# Reshaping a minibinder against a Bacteroidales methyltransferase

The target is a class I SAM-dependent methyltransferase from Bacteroidales.

Target sequence: MDNTLSKAFFANMAKNQPDQKSVKINSFNDYTQYDVDFILKYASQNTSVLDVASGTGLIINKLYDKVKDITAVELFTDFSKFIVEAPNVIVVNQDVAKFDTKKTFDLVTMFGIMQYFNEEESREIYKKYFNFVKKGGTIIVKGQLGVKEDVTVSGFSEELKTNYYSQYRFKEKEIEMIESAGFNNSQLFDIYPKECNRWENTHFYAIVANKP

Starting binder sequence: MKKIILTDKNGRESIIKYTSTELSWYFPPGMADFFPEMMSRFMSSGSLDSDEIEKLVRDFFANDEDVEVTFEED

Predicted starting complex, target first:
């Protein structure tokens, strides 16, 4: 899969959805508090967080005053403009795959992003971001994953000249990819209400792993 | 393989194809007015359950008399 094509889709969406509420609110998208509650099991006022592909800041805007600091990586300024302006929040408008820093973090969060990278790209991202986690630190990866096998979504609109691609990789494959990057002690969690997993072949999962 | 065919009043066809592990689509010119909205709903649902996909498409076009929705299975 070529993430470059899905970037065009999200660039168009960012221009057409300038209001945080107009992008996020429907009956199936109000799960932000579940994500925040889960993150807070691994974070405190002493925790430095790197949040990957932060979007409009739905999580950050509920998390920032409960952690030490947040660095938010988000490519599109039309999304990141909704992220709270606070002294402990730094926004970096950069491609997840190109982002680099000398800083290390207690917690790296990847919520709703890894499905847009193919297996090869994802392995490279996990290897790169392993270096941004402090020794003893944590990564949390959350998204839809295949229950038994990989699930692929793709499409094209002639009128909009846009492509879409995502893959909900098999949950055990995603864990293997995270551990091959150097993380260990991986745990898989189902953090949303049971009814949110209405599909037999994909569920919402969070994977938590540690840097030894 | 299951298919959903959306046919407008001019006979132009959009096709949505899916199995338990794959969902794909193609929308020709002139069908774009609903593409971002419908695709946002597909992606928000994250579902490949055929009953959910069929319900989503039926509900989306329920009040659009200019689009005929056909469901096929190979």
């Amino acid at each position: 899969m070529d993430n470059t094509l899905s970037k065009a889709f999200f660039a168009n969406m960012a221009k057409n959805q300038p209001d945080q509420k107009s992008v996020k609110i429907n009956s199936f998208n109000d799960y932000t508090q579940y994500d925040v509650d889960f993150i807070l099991k691994y974070a405190s006022q002493n925790t430095s967080v790197l949040d990957v592909a932060s979007g409009t800041g739905l999580i950050i805007n509920k998390l920032y005053d409960k952690v030490k600091d947040i660095t938010a990586v988000e490519l599109f300024t039309d999304f990141s403009k909704f992220i709270v302006e606070a002294p402990n929040v730094i926004v970096v408008n950069q491609d997840v795959a190109k982002f680099d820093t000398k800083k290390t973090f207690d917690l790296v969060t990847m919520f709703g992003i890894m499905q847009y990278f193919n297996e090869e790209e994802s392995r490279e991202i996990y290897k790169k971001y392993f270096n941004f986690v402090k020794k003893g630190g944590t990564i949390i990866v959350k998204g839809q994953l295949g229950v038994k096998e990989d699930v692929t979504v793709s499409g094209f609109s002639e009128e909009l000249k846009t492509n879409y691609y995502s893959q909900y990789r098999f949950k055990e494959k995603e864990i293997e990819m995270i551990e091959s990057a150097g993380f260990n002690n991986s745990q898989l969690f189902d953090i949303y209400p049971k009814e949110c997993n209405r599909w037999e072949n994909t569920h919402f999962y969070a994977i938590v792993a540690n840097k030894p | 393989m299951k298919k959903i065919i959306l046919t407008d009043k001019n006979g132009r066809e959009s096709i949505i194809k899916y199995t338990s592990t794959e969902l794909s689509w193609y929308f020709p010119p002139g069908m774009a007015d609903f593409f971002p909205e419908m695709m946002s709903r597909f992606m928000s649902s994250g579902s490949l359950d055929s009953d959910e996909i069929e319900k989503l498409v039926r509900d989306f076009f329920a009040n659009d008399e200019d689009v005929e929705v056909t469901f096929e299975e190979d």

All structures and binding changes here are a model's predictions for each mutant, not measurements.

## 1. Ala32 to Gly, Met39 to Gln

Changing Ala32 to Gly and Met39 to Gln in the binder's first helix is predicted to boost binding, making this mutant the incumbent, the design to build on. Position 32 largely withdraws from target Glu159 and Leu160, while the previously unengaged position 39 reaches target Phe9. Either substitution could be responsible.

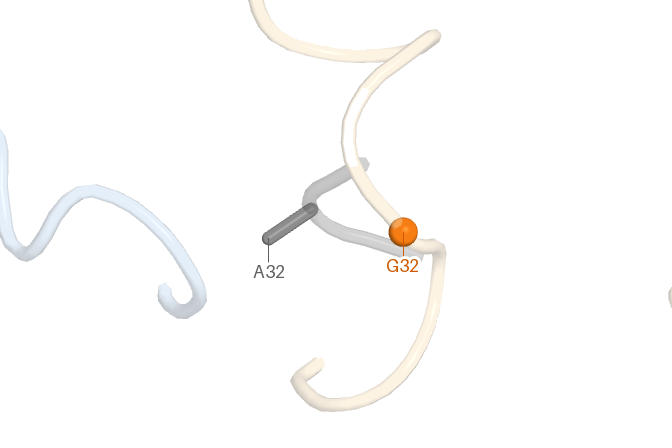
Ala32 to Gly, with the old binder overlaid on the new pose and no target residue near enough to draw; close-ups show old side chains gray, new ones orange and target residues blue. These views use one predicted model apiece and draw its polar contacts as dashes; the text follows the consensus of the predictions, so the two can differ.

## 2. Ser47 to Asp, Glu52 to Gln

With Ser47 to Asp in a loop and Glu52 to Gln in the second helix, predicted binding is essentially unchanged. Position 47 still rests against target Trp199, while position 52 now only grazes it. The incumbent stays.

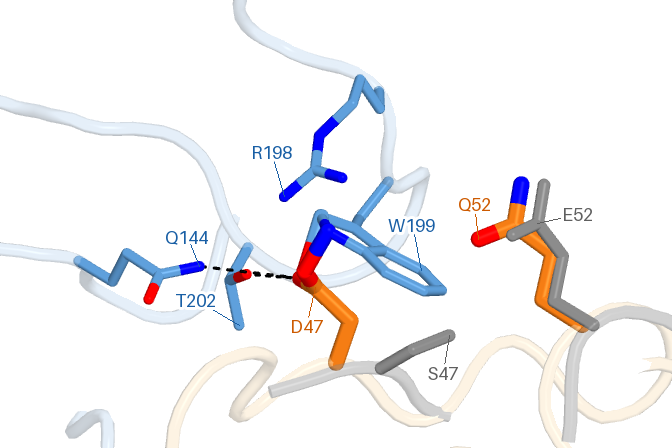
Ser47 to Asp and Glu52 to Gln, near target Arg198 and Trp199.

## 3. Leu23 to Val, Pro36 to Leu

The calculation favors Leu23 to Val with Pro36 to Leu, and both are kept. In the binder's third strand, Val23 retains backbone hydrogen bonds to target Thr152 and Ser154 but loses contact with Val153. Leu36, unlike the proline, meets target Leu160. Valine generally suits strands and leucine helices, so either may help.

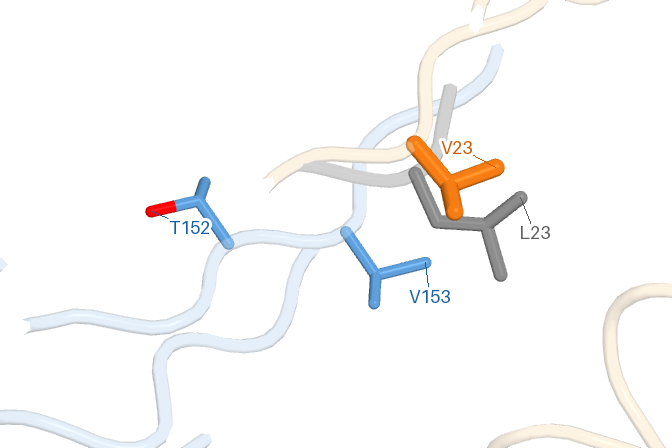
Leu23 to Val, beside target Thr152 and Val153.

## 4. Phe27 to Pro, Gly46 to Asp

Phe27 to Pro with Gly46 to Asp is predicted to be severely damaging, and is discarded. The mutant cannot be placed reliably, so explanations are tentative. Proline lacks the amide hydrogen that Phe27 can offer in pairing with target Phe156 and Glu158. Aspartate may crowd the loop where Gly46 bonds to target Gln144.

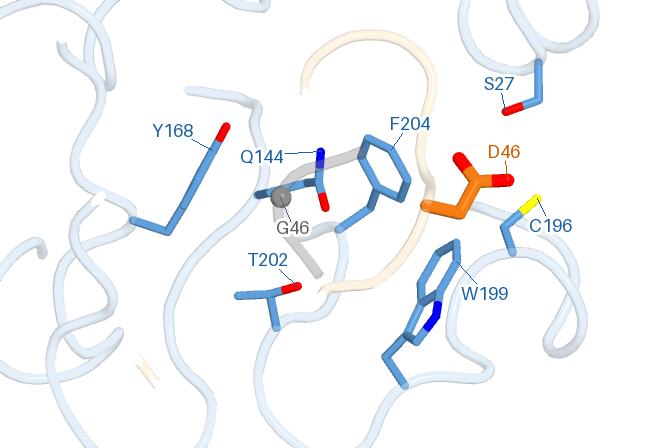
Gly46 to Asp, overlaid on the earlier pose near target Gln144, Trp199 and Thr202.

## 5. Gln39 to Arg, Phe42 to Ile

The mutant carrying Gln39 to Arg and Phe42 to Ile is predicted to bind worse than the incumbent. Arg39 keeps target Phe9 but exchanges contact with Tyr164 for a hydrogen bond to Asn12. Ile42 keeps target Tyr164 but loses Val153 and a backbone bond to Tyr168. The helix may fit less snugly.

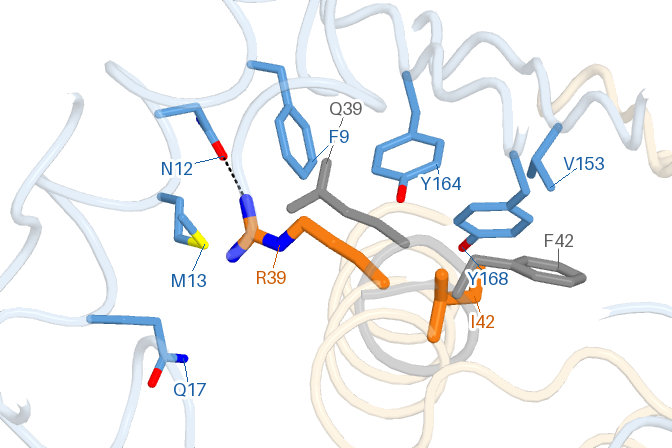
Gln39 to Arg and Phe42 to Ile, among target Phe9, Asn12, Val153 and Tyr164.

## 6. Ser44 to Glu

Ser44 to Glu, late in the first helix, is predicted to be tolerated, without displacing the incumbent. Serine only brushes target Asn26 and Gln144; glutamate lies against Asn26 and Ser27 and bonds to the latter's backbone. Added contacts need not bring a predicted gain.

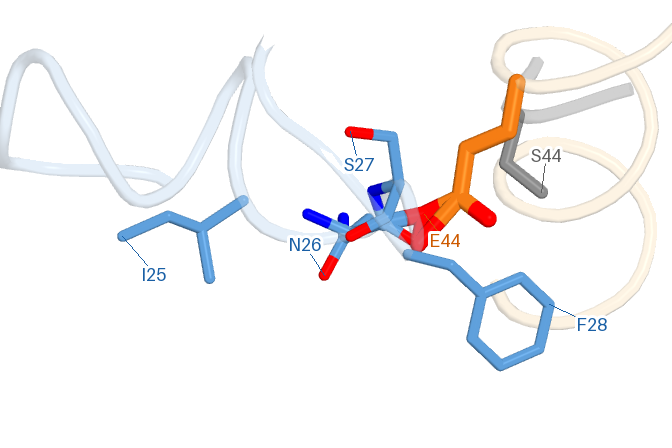
Ser44 to Glu, beside target Asn26 and Ser27.

## 7. Trp25 to Phe

Predicted binding is improved by Trp25 to Phe, which joins the incumbent. This strand residue keeps its backbone bonds to target Ser154 and Phe156 and still covers Gly155, but releases Val153 and Tyr164. Binder Phe35 shifts from target Leu160 to Gly155, suggesting that the smaller ring lets it settle against the target strand.

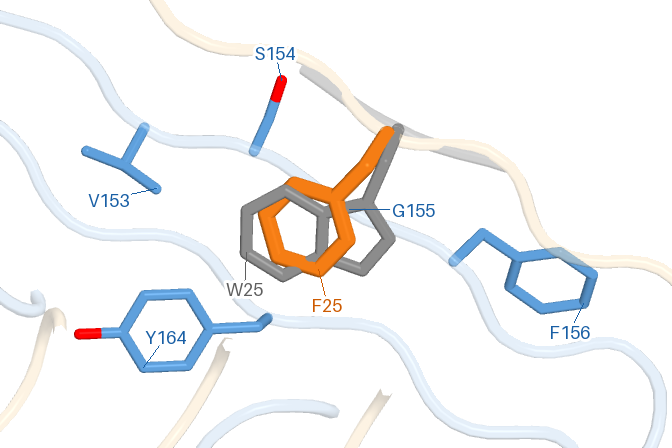
Trp25 to Phe, with target Ser154, Gly155 and Tyr164.

## 8. Ser24 to Thr, Met43 to Asp, Ser45 to Thr

Together, Ser24 to Thr, Met43 to Asp and Ser45 to Thr are disfavored by the calculation. Position 24 remains peripheral. Position 43 trades hydrophobic contact with target Phe10 and Met13 for hydrogen bonds to Tyr116 and Tyr164, and position 45 leaves target Trp199 for a backbone bond to Gln144. This mutant alone cannot apportion the loss.

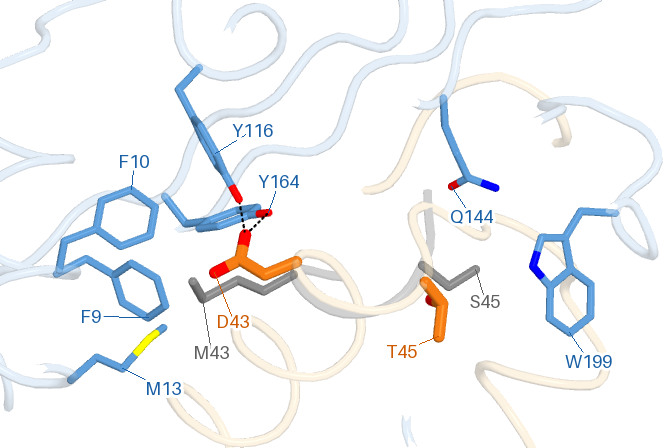
Met43 to Asp and Ser45 to Thr, with target Met13, Tyr116, Gln144 and Trp199.

## 9. Phe27 to Leu

Phe27 to Leu is predicted to diminish binding. Backbone pairing with target Phe156 and Glu158 survives, but binder Phe35 slips from target Gly155, Phe156 and Thr162 toward Leu160. The ring at position 27 may therefore work indirectly, by holding Phe35 in place.

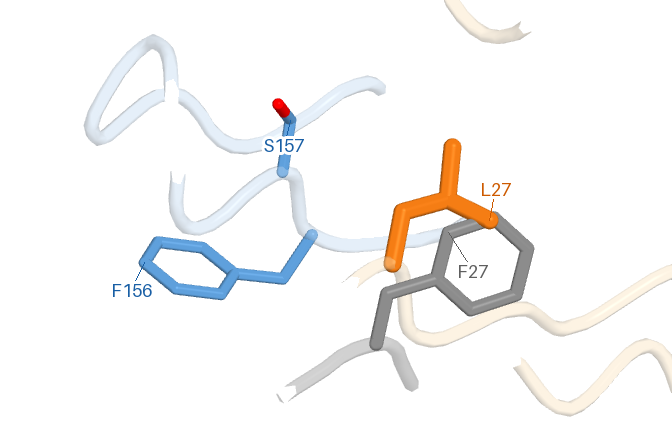
Phe27 to Leu, next to target Phe156 and Ser157.

## 10. Phe25 to Leu, Phe42 to His

Predicted binding is sharply reduced by Phe25 to Leu with Phe42 to His. Leu25 preserves the strand pairing but no longer lies against target Ser154. His42 bonds to target Tyr168 while abandoning Val153 and Tyr164. A smaller, polar ring plausibly covers that hydrophobic patch poorly, though both substitutions may contribute.

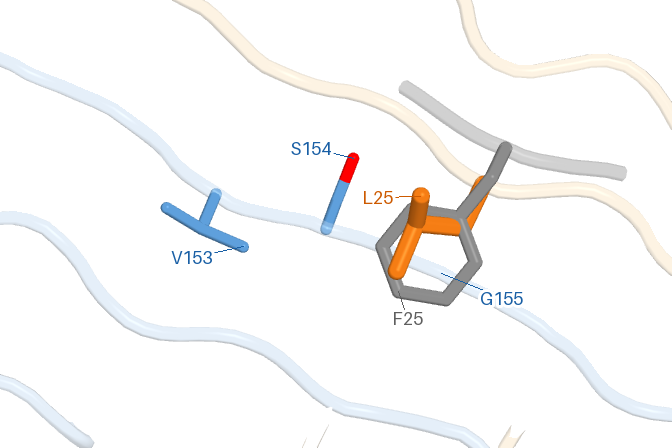
Phe25 to Leu, over target Val153, Ser154 and Gly155.

## 11. Phe35 to Met, Ser45 to Met

Combining Phe35 to Met with Ser45 to Met is strongly disfavored by the calculation. Met35 touches target Ser157 and Leu160 but gives up Gly155, Phe156 and Thr162. Met45 stays on target Trp199 and adds a backbone bond to Gln144. Binder Gln39 and Met43 also lose target Tyr164, hinting at a displaced helix.

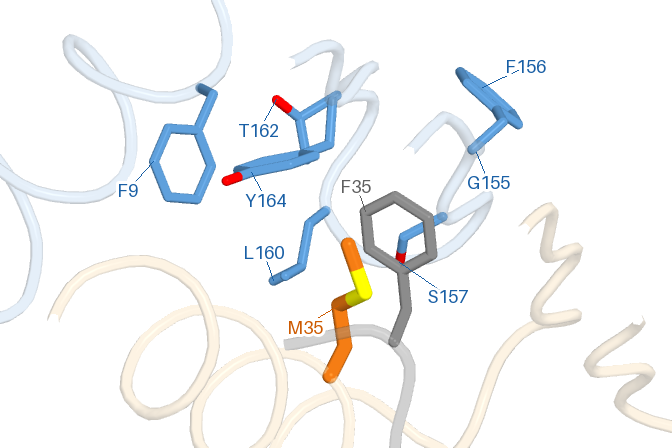
Phe35 to Met, among target Gly155, Phe156, Leu160 and Thr162.

## 12. Met43 to Asp

On its own, Met43 to Asp is predicted to be damaging. Aspartate again bonds to target Tyr116 and Tyr164 at the expense of Phe10 and Met13, and binder Glu52 loses its hydrogen bond to target Trp199. In this background, the new bonds apparently do not repay the lost hydrophobic contact and the cost of desolvating a charge.

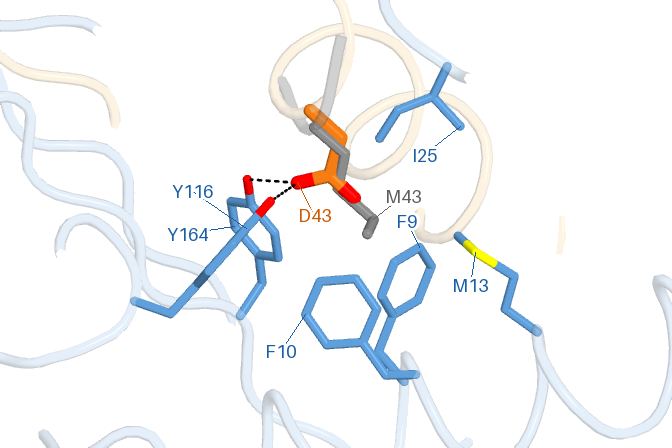
Met43 to Asp, with target Phe10, Met13, Tyr116 and Tyr164.

## 13. Phe27 to Leu, Met43 to Asp, Ser44 to Glu

A mutant joining Phe27 to Leu, Met43 to Asp and Ser44 to Glu is predicted to bind far worse. Leu27 keeps its backbone bonds, but binder Phe35 again leaves target Gly155 and Phe156. Asp43 repeats its hydrophobic-to-polar exchange, and Glu44 bonds to target Ser27. The separate penalties of Leu27 and Asp43 seem to accumulate.

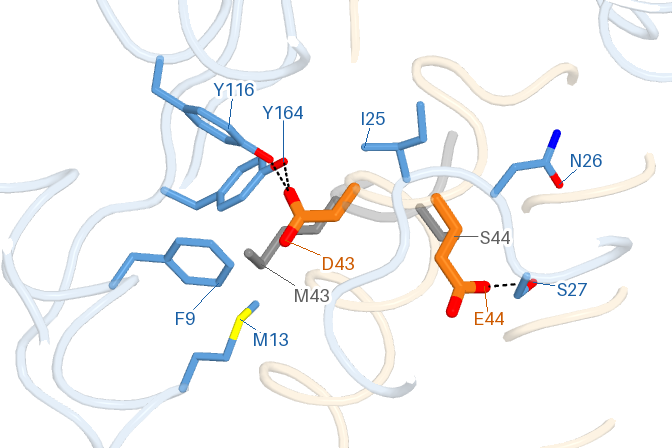
Met43 to Asp and Ser44 to Glu, near target Ser27, Tyr116 and Tyr164.

## 14. Pro29 to Glu, Ser44 to Glu, Asp49 to Glu

Pro29 to Glu, Ser44 to Glu and Asp49 to Glu together reduce predicted binding. Loop position 29 swaps contact with target Glu158 for a salt bridge to Lys161, and Glu44 touches target Asn26. Glu49 bonds to the backbone of target Glu200 but approaches its negative charge. That repulsion, or the neighboring loop residues' lost contacts with target Trp199 and Val151, may outweigh the gains.

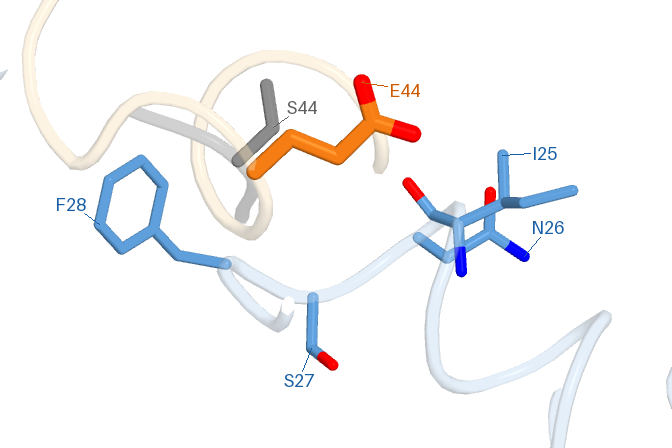
Ser44 to Glu, alongside target Ile25 through Phe28.

## 15. Phe25 to Ser, Phe42 to Gly, Glu52 to Asp

The calculation heavily disfavors Phe25 to Ser with Phe42 to Gly and Glu52 to Asp. Positions 25 and 42 keep their backbone bonds but no longer cover target Val153 through Gly155 or Tyr164. The shorter Asp52 loses the salt bridge to target Arg198. Backbone bonding alone appears insufficient, and glycine may also loosen the helix.

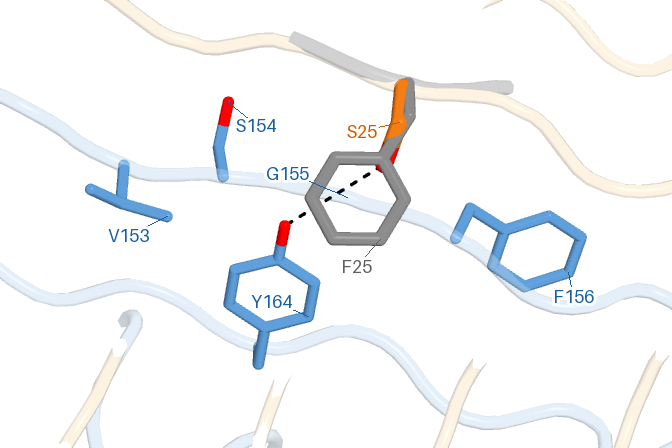
Phe25 to Ser, facing target Ser154, Gly155 and Phe156.

## 16. Pro29 to Glu, Met43 to Asp, Leu48 to Thr

Pro29 to Glu, Met43 to Asp and Leu48 to Thr are jointly predicted to be advantageous, and all enter the incumbent. Glu29 forms a salt bridge to target Lys161, Asp43 bonds to target Tyr116 and Tyr164, and loop residue Thr48 exchanges contact with target Val151 for a hydrogen bond to Asn201.

Asp43 was disfavored alone, but here it adds a backbone bond to target Tyr164, which binder Phe25 also reaches. A subtly different seating may accommodate the charge, although no single substitution can be credited.

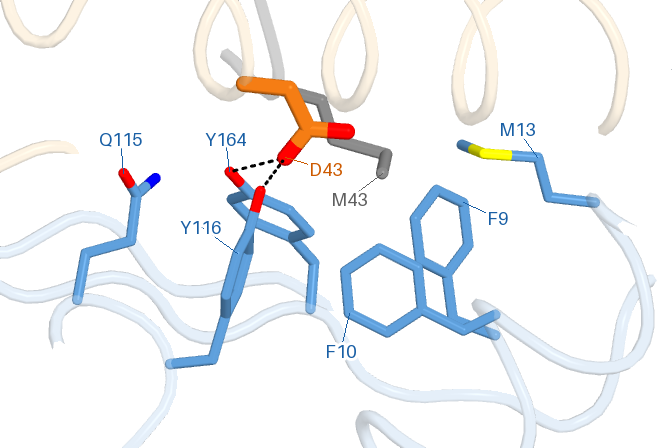
Met43 to Asp, near target Gln115, Tyr116 and Tyr164.

## 17. Glu29 to His, Phe35 to Leu, Ser45 to Ala

Glu29 to His with Phe35 to Leu and Ser45 to Ala is predicted to diminish binding. His29 forfeits the salt bridge, and Ala45 stays marginal. Leu35 keeps target Leu160 and gains Phe9 but leaves Gly155 through Ser157 and Thr162. As with methionine, an aliphatic chain seems a poor replacement for the flat ring.

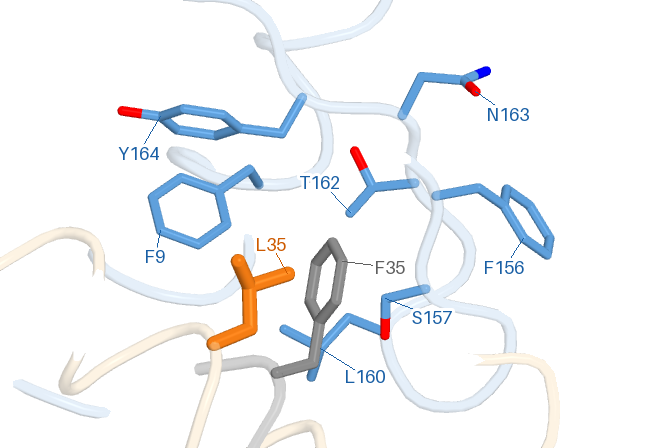
Phe35 to Leu, among target Phe9, Phe156 and Leu160.

## 18. Phe25 to Arg, Leu36 to Ala

With Phe25 to Arg and Leu36 to Ala, predicted binding is greatly reduced, and the incumbent stands. No trustworthy arrangement of the complex emerges. Arginine may bury a charge where the ring covered target Gly155 and Tyr164, and alanine may be too short to reach target Leu160.

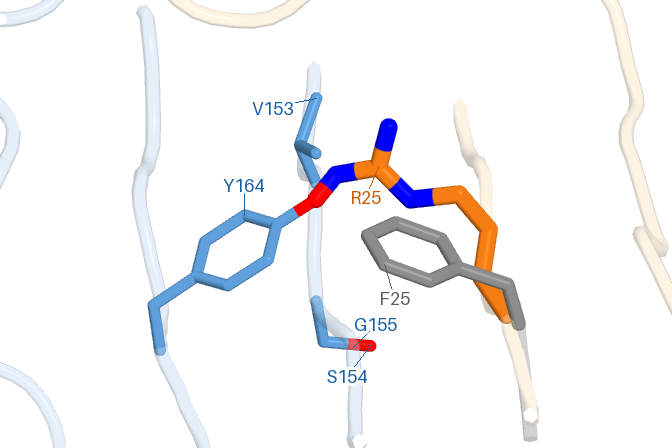
Phe25 to Arg, with target Val153, Gly155 and Tyr164.

## What the target wants from a binder

The best design is mutant 16, predicted to bind far better than the start, with a confidently modelled interface. It carries Leu23 to Val, Trp25 to Phe, Pro29 to Glu, Ala32 to Gly, Pro36 to Leu, Met39 to Gln, Met43 to Asp and Leu48 to Thr.

Final sequence: MKKIILTDKNGRESIIKYTSTEVSFYFPEGMGDFFLEMQSRFDSSGSTDSDEIEKLVRDFFANDEDVEVTFEED

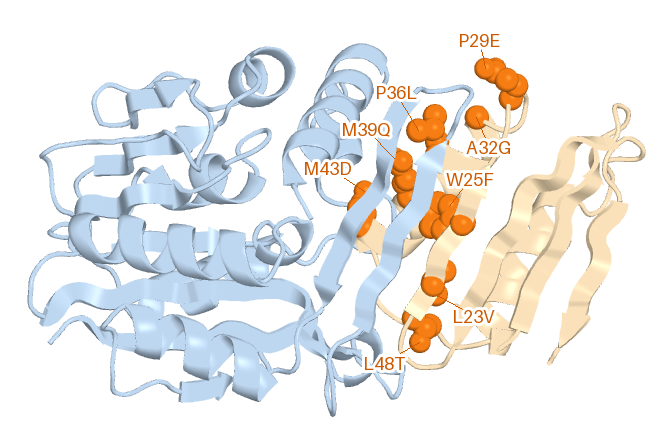
The final complex, with the target pale blue, the binder pale orange and substituted side chains as orange spheres.

The predictions favor a binder strand whose positions 21, 23, 25 and 27 pair with the target backbone from Thr152 to Glu158. They favor phenylalanine at binder positions 25 and 27, as single substitutions show, and probably at 35 and 42, where the evidence comes from combinations. Nearby, binder Leu36 covers target Leu160, and binder Gln39 meets target Phe9 and Tyr164.

Around this core, the calculation favors acidic side chains at binder positions 29 and 43 with threonine at 48, taken as a set. It argues against introducing Asp43 alone or replacing the core phenylalanines with aliphatic, small or polar residues. Less certainly, it disfavors proline in the pairing strand, a larger residue at binder Gly46, and negative charge close to target Glu200.